User: The target is a NUDIX hydrolase from Chloroflexota.

Target sequence: MTVPPFAVTHSQIVWSCRWYSVRQDVLRLADGSTAEYNTVQKGPAVFIVPITAAGEVVLIRSYRHPVGEWCWEVPAGAIQAGQTAEQAAVAELREEVGGTAESWQYFGRYFSANGFCDEAFHVYLATGVQLGQPEHEPLEIIEIHPTPILHALHMAQTGQITDGMSALALLLTLGSGGAGEQRSRGAEETERLRD

Starting minibinder: MKNKIKKLSEEEKEKLRELQQLFTKLFIRSLMSDDEDAKEFRALLIEGMRATRKFMENPSDEAFDKLVEAKEAIIKFLEKMEQ

Backbone model:
């Protein structure tokens, strides 16, 4: 059993809004002194790598006010109260790109900014995606860009996708899938289908 | 069929999830090629994914038959490529 390296002696919310809050903890350090640590409480989210039947990744381009830039991203959003992560992913794909998918695969849970924020992202691959009418809010400025998969991977590898979790999601779901042993595994997979 | 398919056991659901994962793995691997065989393979895999999803969502004899048909088409394609 591991013991946290700091004792929290006091905790309070020092700011809140519709989307997040800031919790201030007072920590007791090993030398007996105290320090404050502010944490953004945002809760969990989903990231979706959507692949169309034509083999394109559905990227979005969004204006991100906090950084003042247009960013290349994958569809992403908060998990609402009462939703499973997969339910949130399904809803978010429809809302952001009007998309539905034939298959969903889960790729794990990651923190977006663990030095100051508690947000965890759940990564999904959505395959067989068909696009439709999105449902964007007025503050959301989102362009939808189906992009050839090798080009999207190149963008992630060369820093053109400046949203780190979007780049991670692309590399995690797509970057490792093509390099495996091919011939003997193909025959093995054919036999699995025959069962 | 005398016995209508109405509900799936947890074991059956897990096997269907594994099948979806296999179709998805094959689909992603196929993206390394853009020839006409690869395009045909991807279309078959998308139909396999769709049939699997529909059977999982609304189990029925008709949905099962569609799934079997989709699976057989993929197997036939793979057997053709082995020649």
């Amino acid at each position: 059993m591991t013991v946290p390296p700091f004792a929290v002696t006091h905790s309070q919310i020092v700011w809140s809004c519709r989307w997040y809050s800031v919790r201030q903890d007072v920590l007791r350090l090993a030398d007996g002194s105290t320090a404050e640590y502010n944490t953004v409480q945002k809760g969990p989210a989903v990231f979706i790598v959507p692949i169309t039947a034509a083999g394109e990744v559905v990227l979005i381009r969004s204006y991100r006010h906090p950084v003042g830039e247009w960013c290349w991203e994958v569809p992403a959003g908060a998990i609402q109260a009462g939703q499973t992560a997969e339910q949130a992913a399904v809803a978010e794909l429809r809302e952001e790109v009007g998309g539905t998918a034939e298959s969903w695969q889960y790729f794990g849970r990651y923190f977006s900014a663990n030095g100051f924020c508690d947000e965890a992202f759940h990564v999904y691959l959505a395959t067989g995606v068909q696009l439709g009418q999105p449902e964007h809010e007025p503050l959301e400025i989102i362009e939808i860009h189906p992009t050839p998969i090798l080009h999207a991977l190149h963008m992630a590898q060369t820093g053109q996708i400046t949203d780190g979790m979007s780049a991670l999601a692309l590399l995690l779901t797509l970057g490792s899938g093509g390099a495996g042993e091919q011939r003997s595994r193909g025959a093995e997979e054919t036999e699995r289908l025959r069962d | 069929m005398k016995n209508k398919i109405k509900k799936l056991s947890e074991e059956e659901k897990e096997k269907l999830r594994e099948l979806q994962q296999l179709f998805t793995k094959l689909f992603i691997r196929s993206l390394m090629s853009d020839d006409e065989d690869a395009k045909e393979f991807r279309a078959l895999l998308i139909e396999g994914m769709r049939a699997t999803r529909k059977f999982m969502e609304n189990p029925s004899d008709e949905a099962f038959d569609k799934l079997v048909e989709a699976k057989e088409a993929i197997i036939k394609f793979l057997e053709k490529m082995e020649q």

Expert: Every structure and effect described here is a computed prediction, with no experiment to confirm it.

User: Is the L26N mutant going to bind the target worse?

Expert: Yes, far worse in the prediction. Leu26, in the binder's first helix, rests against the target's Glu189, and with asparagine no reliable complex emerges. A shorter, polar side chain probably cannot cover the glutamate's carbon stem as leucine does.

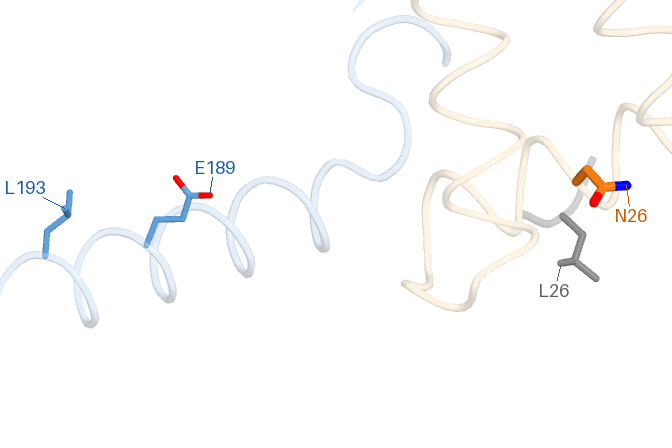
L26N beside the target's Glu189 and Leu193, with the old side chain gray, the new one orange and target residues blue. The close-ups each come from a single predicted structure, whose polar contacts are dashed; only those that persist from model to model count as bonds in the text.

User: Does F27V with K71L represent an improvement?

Expert: No, a large predicted regression, with no dependable docking. The binder's Phe27 lies against the target's Ala53 and Thr127, while Lys71, in the third helix, hydrogen-bonds to the backbone of the target's Leu193. Valine has less reach and leucine's side chain cannot make that bond, so either could be responsible.

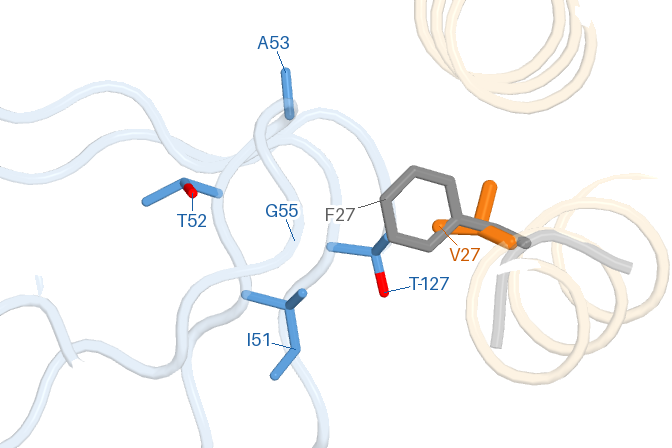
F27V overlaid on the baseline pose, near the target's Ala53 and Thr127.

User: State whether Q20M, R29E and R53K together are favourable or unfavourable.

Expert: Strongly unfavourable, as modelled, leaving the binder's placement uncertain. In the baseline, its Gln20 hydrogen-bonds to the backbone of the target's Glu102, its Arg53 forms a salt bridge with that glutamate, and its Arg29 pairs with the target's Glu189. Putting an acid opposite Glu189 is a plausible cause, but is not tested alone.

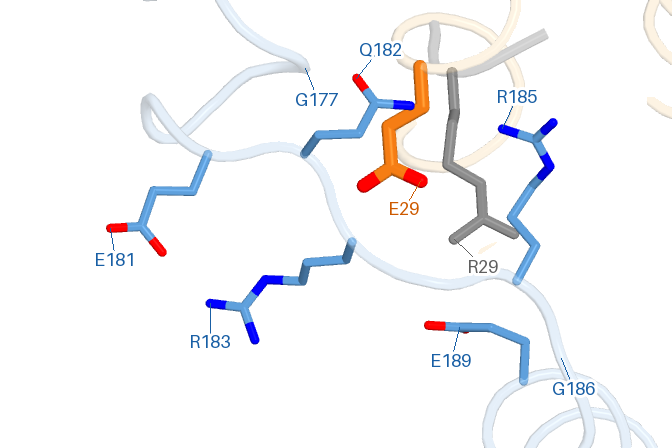
R29E near the target's Gln182, Arg185 and Glu189.

User: What happens when the binder carries F23Y, L31I and R50E?

Expert: Predicted binding deteriorates sharply, and no convincing pose remains. The binder's Phe23 touches the target's Leu193, and its Leu31 meets the target's Gly55 and Ile149. Arg50, in the second helix, bridges to the target's Glu102. Reversing that charge could cause repulsion, though the added hydroxyl or altered branching may also matter.

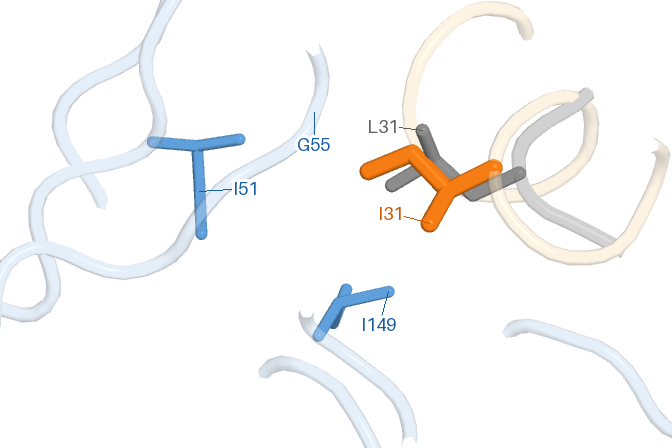
L31I overlaid on the baseline pose, beside the target's Ile51, Gly55 and Ile149.

User: Consider K25N, R50A and K71Y. Do they raise, lower or preserve binding?

Expert: They are expected to lower it greatly, and the complex is unresolved. Three positive binder residues disappear: Lys25, paired with the target's Glu189; Arg50, paired with its Glu102; and Lys71, bonded to its Leu193 backbone. Their individual costs cannot be separated.

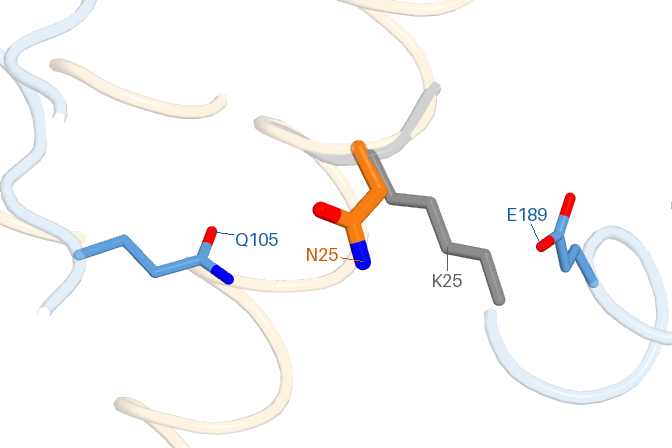
K25N overlaid on the baseline pose, with the target's Gln105 and Glu189.

User: Is K25R going to bind worse?

Expert: No, it is predicted to bind better, and becomes the baseline. The binder's lysine forms a salt bridge with the target's Glu189, whereas arginine lies against the target's Gln182 in this model. Both sit near the like-charged target Arg192. Arginine's broad, flat tip may fit better, although the contacts do not clearly explain the gain.

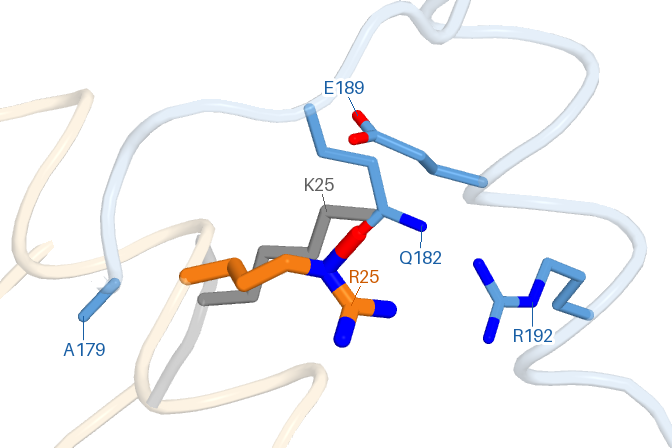
K25R among the target's Gln182, Glu189 and Arg192.

User: Does L78F represent an improvement?

Expert: No, predicted binding is neither better nor worse, so the baseline stands. In the binder's third helix, Leu78 touches the target's Thr190, while phenylalanine meets its Gly186. The binder's Arg25 gains the target's Glu181, but its Leu26 and Ile74 lose the target's Glu189 and Leu193, respectively. The ring seems merely to redistribute contacts.

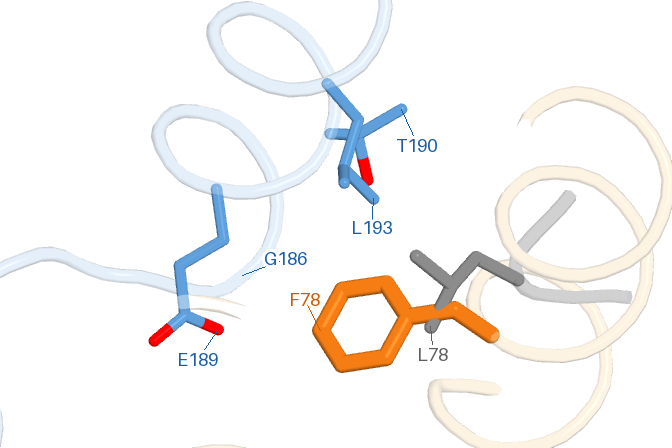
L78F beside the target's Gly186 and Thr190.

User: Is L31S with M32F favourable or unfavourable?

Expert: Favourable in the prediction, and both substitutions join the baseline. The binder's Met32 has no lasting contact, but phenylalanine reaches the target's Ile149, Leu150, Leu153 and Gly177. Ser31 keeps leucine's contacts with the target's Gly55 and Ile149. The binder's Phe27 also gains Gly55, while its Ile74 lacks contact with the target's Leu193. Covering a hydrophobic patch with a ring is an appealing explanation, but serine may contribute too.

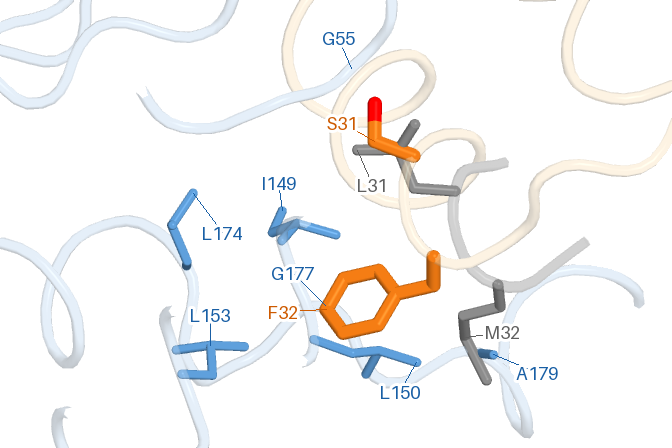
M32F and L31S near the target's Gly55, Ile149, Leu150 and Leu153.

User: What happens with S30T, F32Q and R50K?

Expert: Modelled binding deteriorates, and the mutant is dropped. Of the ring's four target partners, Gln32 retains only Leu150. Lys50 still touches the target's Glu102 but loses the salt bridge, and binder position 30 makes no persistent contact either way. Nearby contacts shift too, with the binder's Ser31 leaving the target's Ile149. Reduced hydrophobic cover and the missing charge pair could both count.

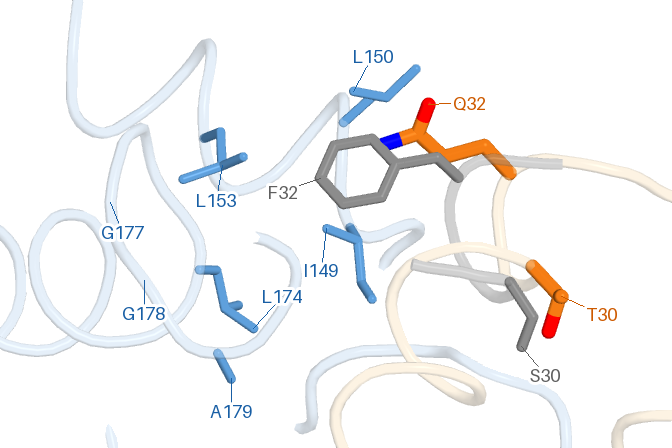
F32Q and S30T with the target's Ile149, Leu150, Leu153 and Gly177.

User: Consider L26Q. Does it raise, lower or preserve binding?

Expert: It lowers predicted binding severely, again without a trustworthy pose. Glutamine is longer than asparagine, yet it too fails to replace the binder's Leu26 against the target's Glu189. This suggests that the position needs nonpolar character, even beside a charged residue.

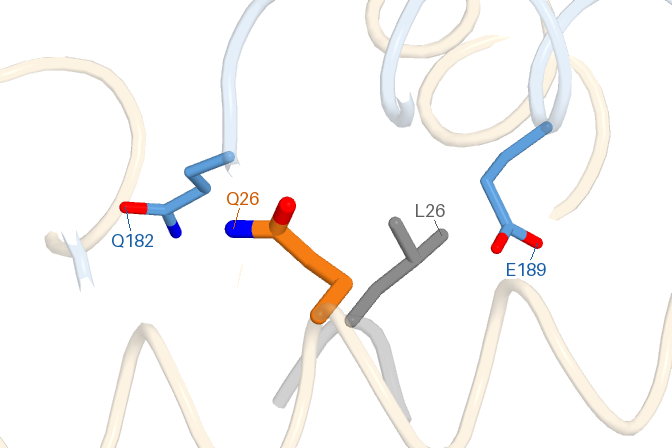
L26Q overlaid on the baseline pose, near the target's Gln182 and Glu189.

User: Is T24E with R42L going to bind worse?

Expert: Yes, much worse by prediction, with no settled arrangement. The binder's Thr24 hydrogen-bonds to the target's Ser103 and touches its Thr127, while the binder's Arg42 only grazes target residues Ala53 to Gly55. A longer, charged glutamate may fit poorly against the target's strands, but the loss of arginine cannot be excluded.

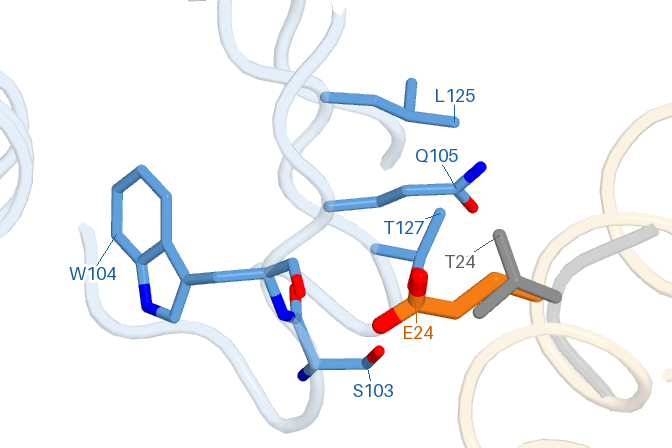
T24E overlaid on the baseline pose, facing the target's Ser103, Gln105 and Thr127.

User: Does T24N represent an improvement?

Expert: No, expected binding is about equal, and threonine stays. Asparagine keeps the hydrogen bond to the target's Ser103, adds bonds to its Gln105 and Thr127, and touches its Leu125. Other contacts come and go, with the binder's Leu22, Phe27 and Ile28 each losing one. Those losses, or the cost of shedding water from the amide, may offset the extra bonds.

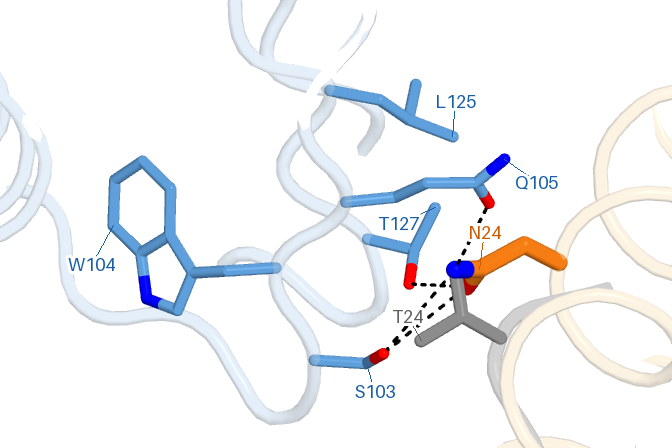
T24N against the target's Ser103, Gln105, Leu125 and Thr127.

User: State whether L22M is favourable or unfavourable.

Expert: Neither; it looks neutral in the prediction and is not kept. The binder's Leu22 touches the target's Glu189 and Leu193, while methionine touches its Arg192 and Leu193. Either nonpolar side chain apparently covers this stretch of helix adequately.

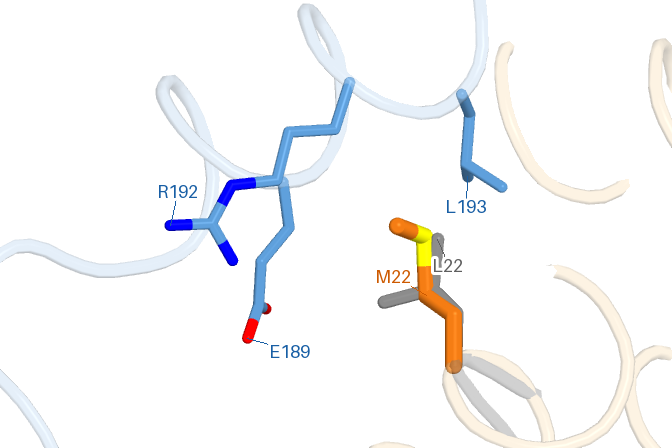
L22M beside the target's Glu189, Arg192 and Leu193.

User: What happens with R42F and E79I?

Expert: Computed binding deteriorates steeply, and the docking becomes unreliable. Isoleucine removes the salt bridge between the binder's Glu79 and the target's Arg194, while phenylalanine replaces an arginine skimming the target's Ala53 to Gly55. Both mutants with a hydrophobic residue at binder position 42 fare badly, but each carries another change.

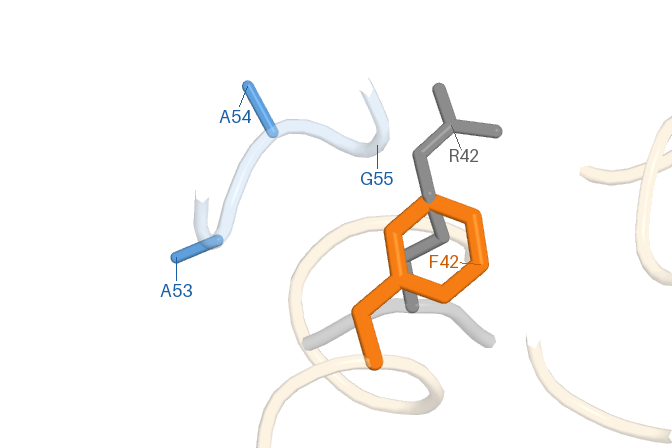
R42F near the target's Ala53, Ala54 and Gly55.

User: Consider Q20Y with F32L. Does it raise, lower or preserve binding?

Expert: It lowers predicted binding drastically, and no credible complex forms. The binder's Gln20 sits against the target's Ser103, where tyrosine may be too bulky. Leucine may also cover less of the target's Ile149, Leu150 and Leu153 than Phe32 does. Earlier designs dock with methionine or glutamine at 32, so losing the ring may not be the whole explanation.

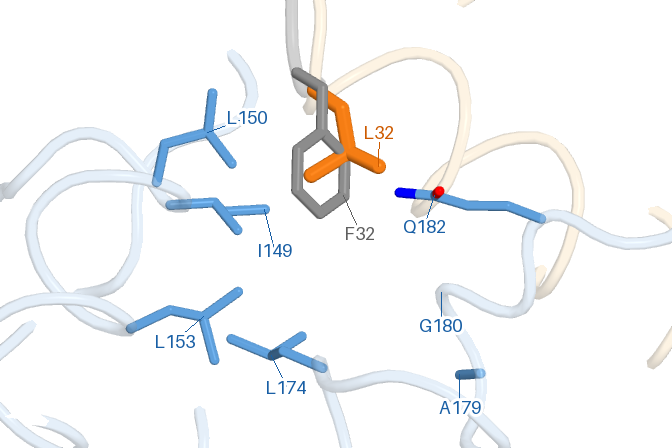
F32L facing the target's Ile149, Leu150 and Leu153.

User: Is the mutant with S9T, Q21K and I28V going to bind worse?

Expert: No, the prediction is better, and all three enter the baseline. The binder's Lys21 rests against the target's Gln105, which Gln21 only brushes, and its Thr24 gains that contact too. Val28 keeps the target's Leu174 but gives up its Leu125. Binder position 9, in a loop, has no regular target contact before or after. The smaller valine might let the helix settle towards Gln105, but no substitution can be credited individually.

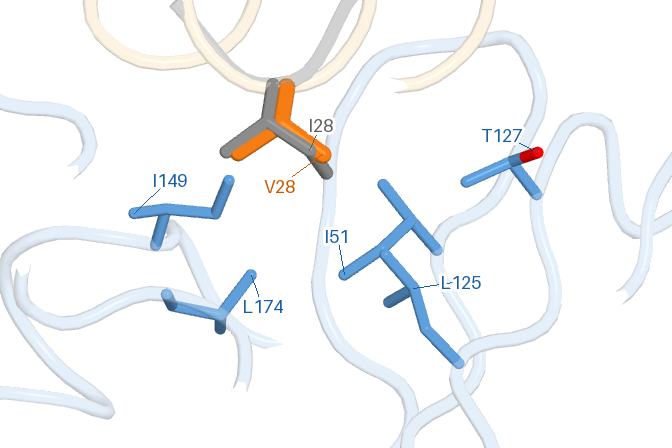
I28V near the target's Leu125 and Leu174.

User: Does V28Q represent an improvement?

Expert: No, a large predicted regression, so valine stays. Glutamine still touches the target's Leu174 and adds a hydrogen bond to its Thr173 backbone. However, the binder's Gln20 and Arg53 lose contacts with the target's Glu102, and its Lys21 leaves the target's Gln105. A longer, polar residue at this hydrophobic site seems to shift the binder, costing more than one bond repays.

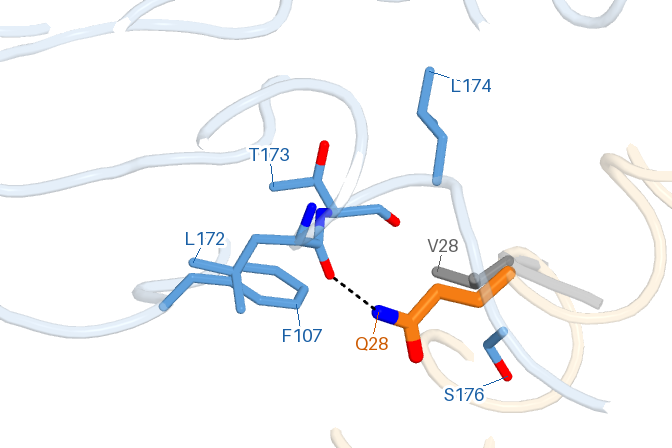
V28Q near the target's Thr173 and Leu174, with the old binder overlaid on the new pose.

User: Is T24N with M49F favourable or unfavourable?

Expert: Very unfavourable in the prediction, with no well-defined pose, so neither is kept. The binder's Thr24 and Met49 both contact the target's Ser103 and Thr127. Since T24N alone is neutral on an earlier baseline, suspicion falls on the rigid ring replacing flexible methionine, though the two may crowd each other.

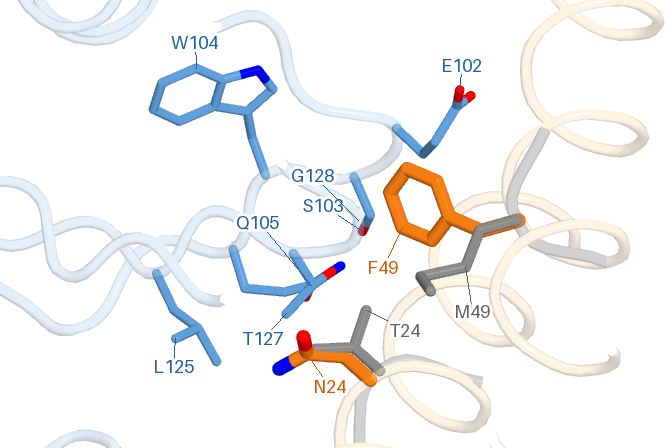
T24N and M49F overlaid on the baseline pose, near the target's Ser103, Gln105 and Thr127.

User: Which design is best overall, and what does this target want?

Expert: The best carries S9T, Q21K, K25R, I28V, L31S and M32F. It is predicted to bind far better than the start, with a confidently modelled interface.

Final sequence: MKNKIKKLTEEEKEKLRELQKLFTRLFVRSSFSDDEDAKEFRALLIEGMRATRKFMENPSDEAFDKLVEAKEAIIKFLEKMEQ

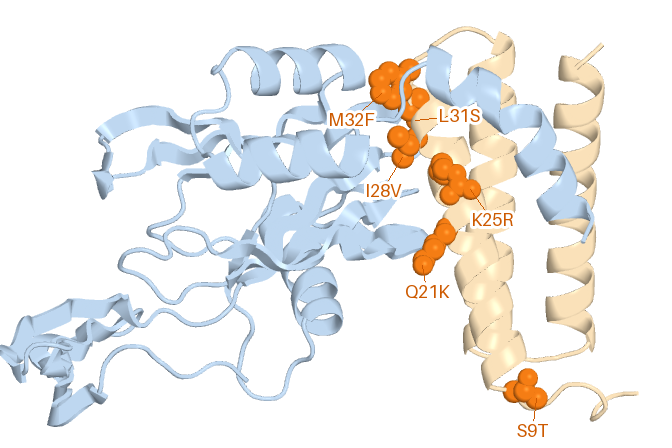
The final complex, with the target pale blue, the binder pale orange and side chains differing from the start as orange spheres.

The predictions favour a first helix with nonpolar side chains along its contact face. The binder's Leu26 covers the target's Glu189, Phe23 and Leu22 meet its Leu193, and Phe27 spans its Ile51, Ala53 and Thr127. Position 22 also accepts methionine. The best design has a small hydrophobe at 28 against the target's Leu174, and serine at 31 beside an aromatic ring at 32 that covers the target's Ile149, Leu150 and Leu153.

Facing the target's Ser103, Gln105 and Thr127, the models favour a compact, neutral hydrogen-bonding residue at binder position 24, accompanied by Gln20, Lys21 and flexible Met49. Complementary charges surround these contacts: the binder's Arg50 and Arg53 pair with the target's Glu102, Arg25 and Arg29 with its Glu189 in the final model, and Glu79 with its Arg194. The binder's Lys71 bonds to the target's Leu193 backbone.

The clearest things to avoid are polar amides at binder positions 26 and 28. Acids at 24, 29 or 50, hydrophobes at 42, aromatics at 20 or 49, and replacing Phe27, Phe32, Lys71 or Glu79 also look risky, although that evidence comes from combined substitutions. Extra hydrogen bonds alone do not ensure better predicted binding, especially when existing contacts are lost.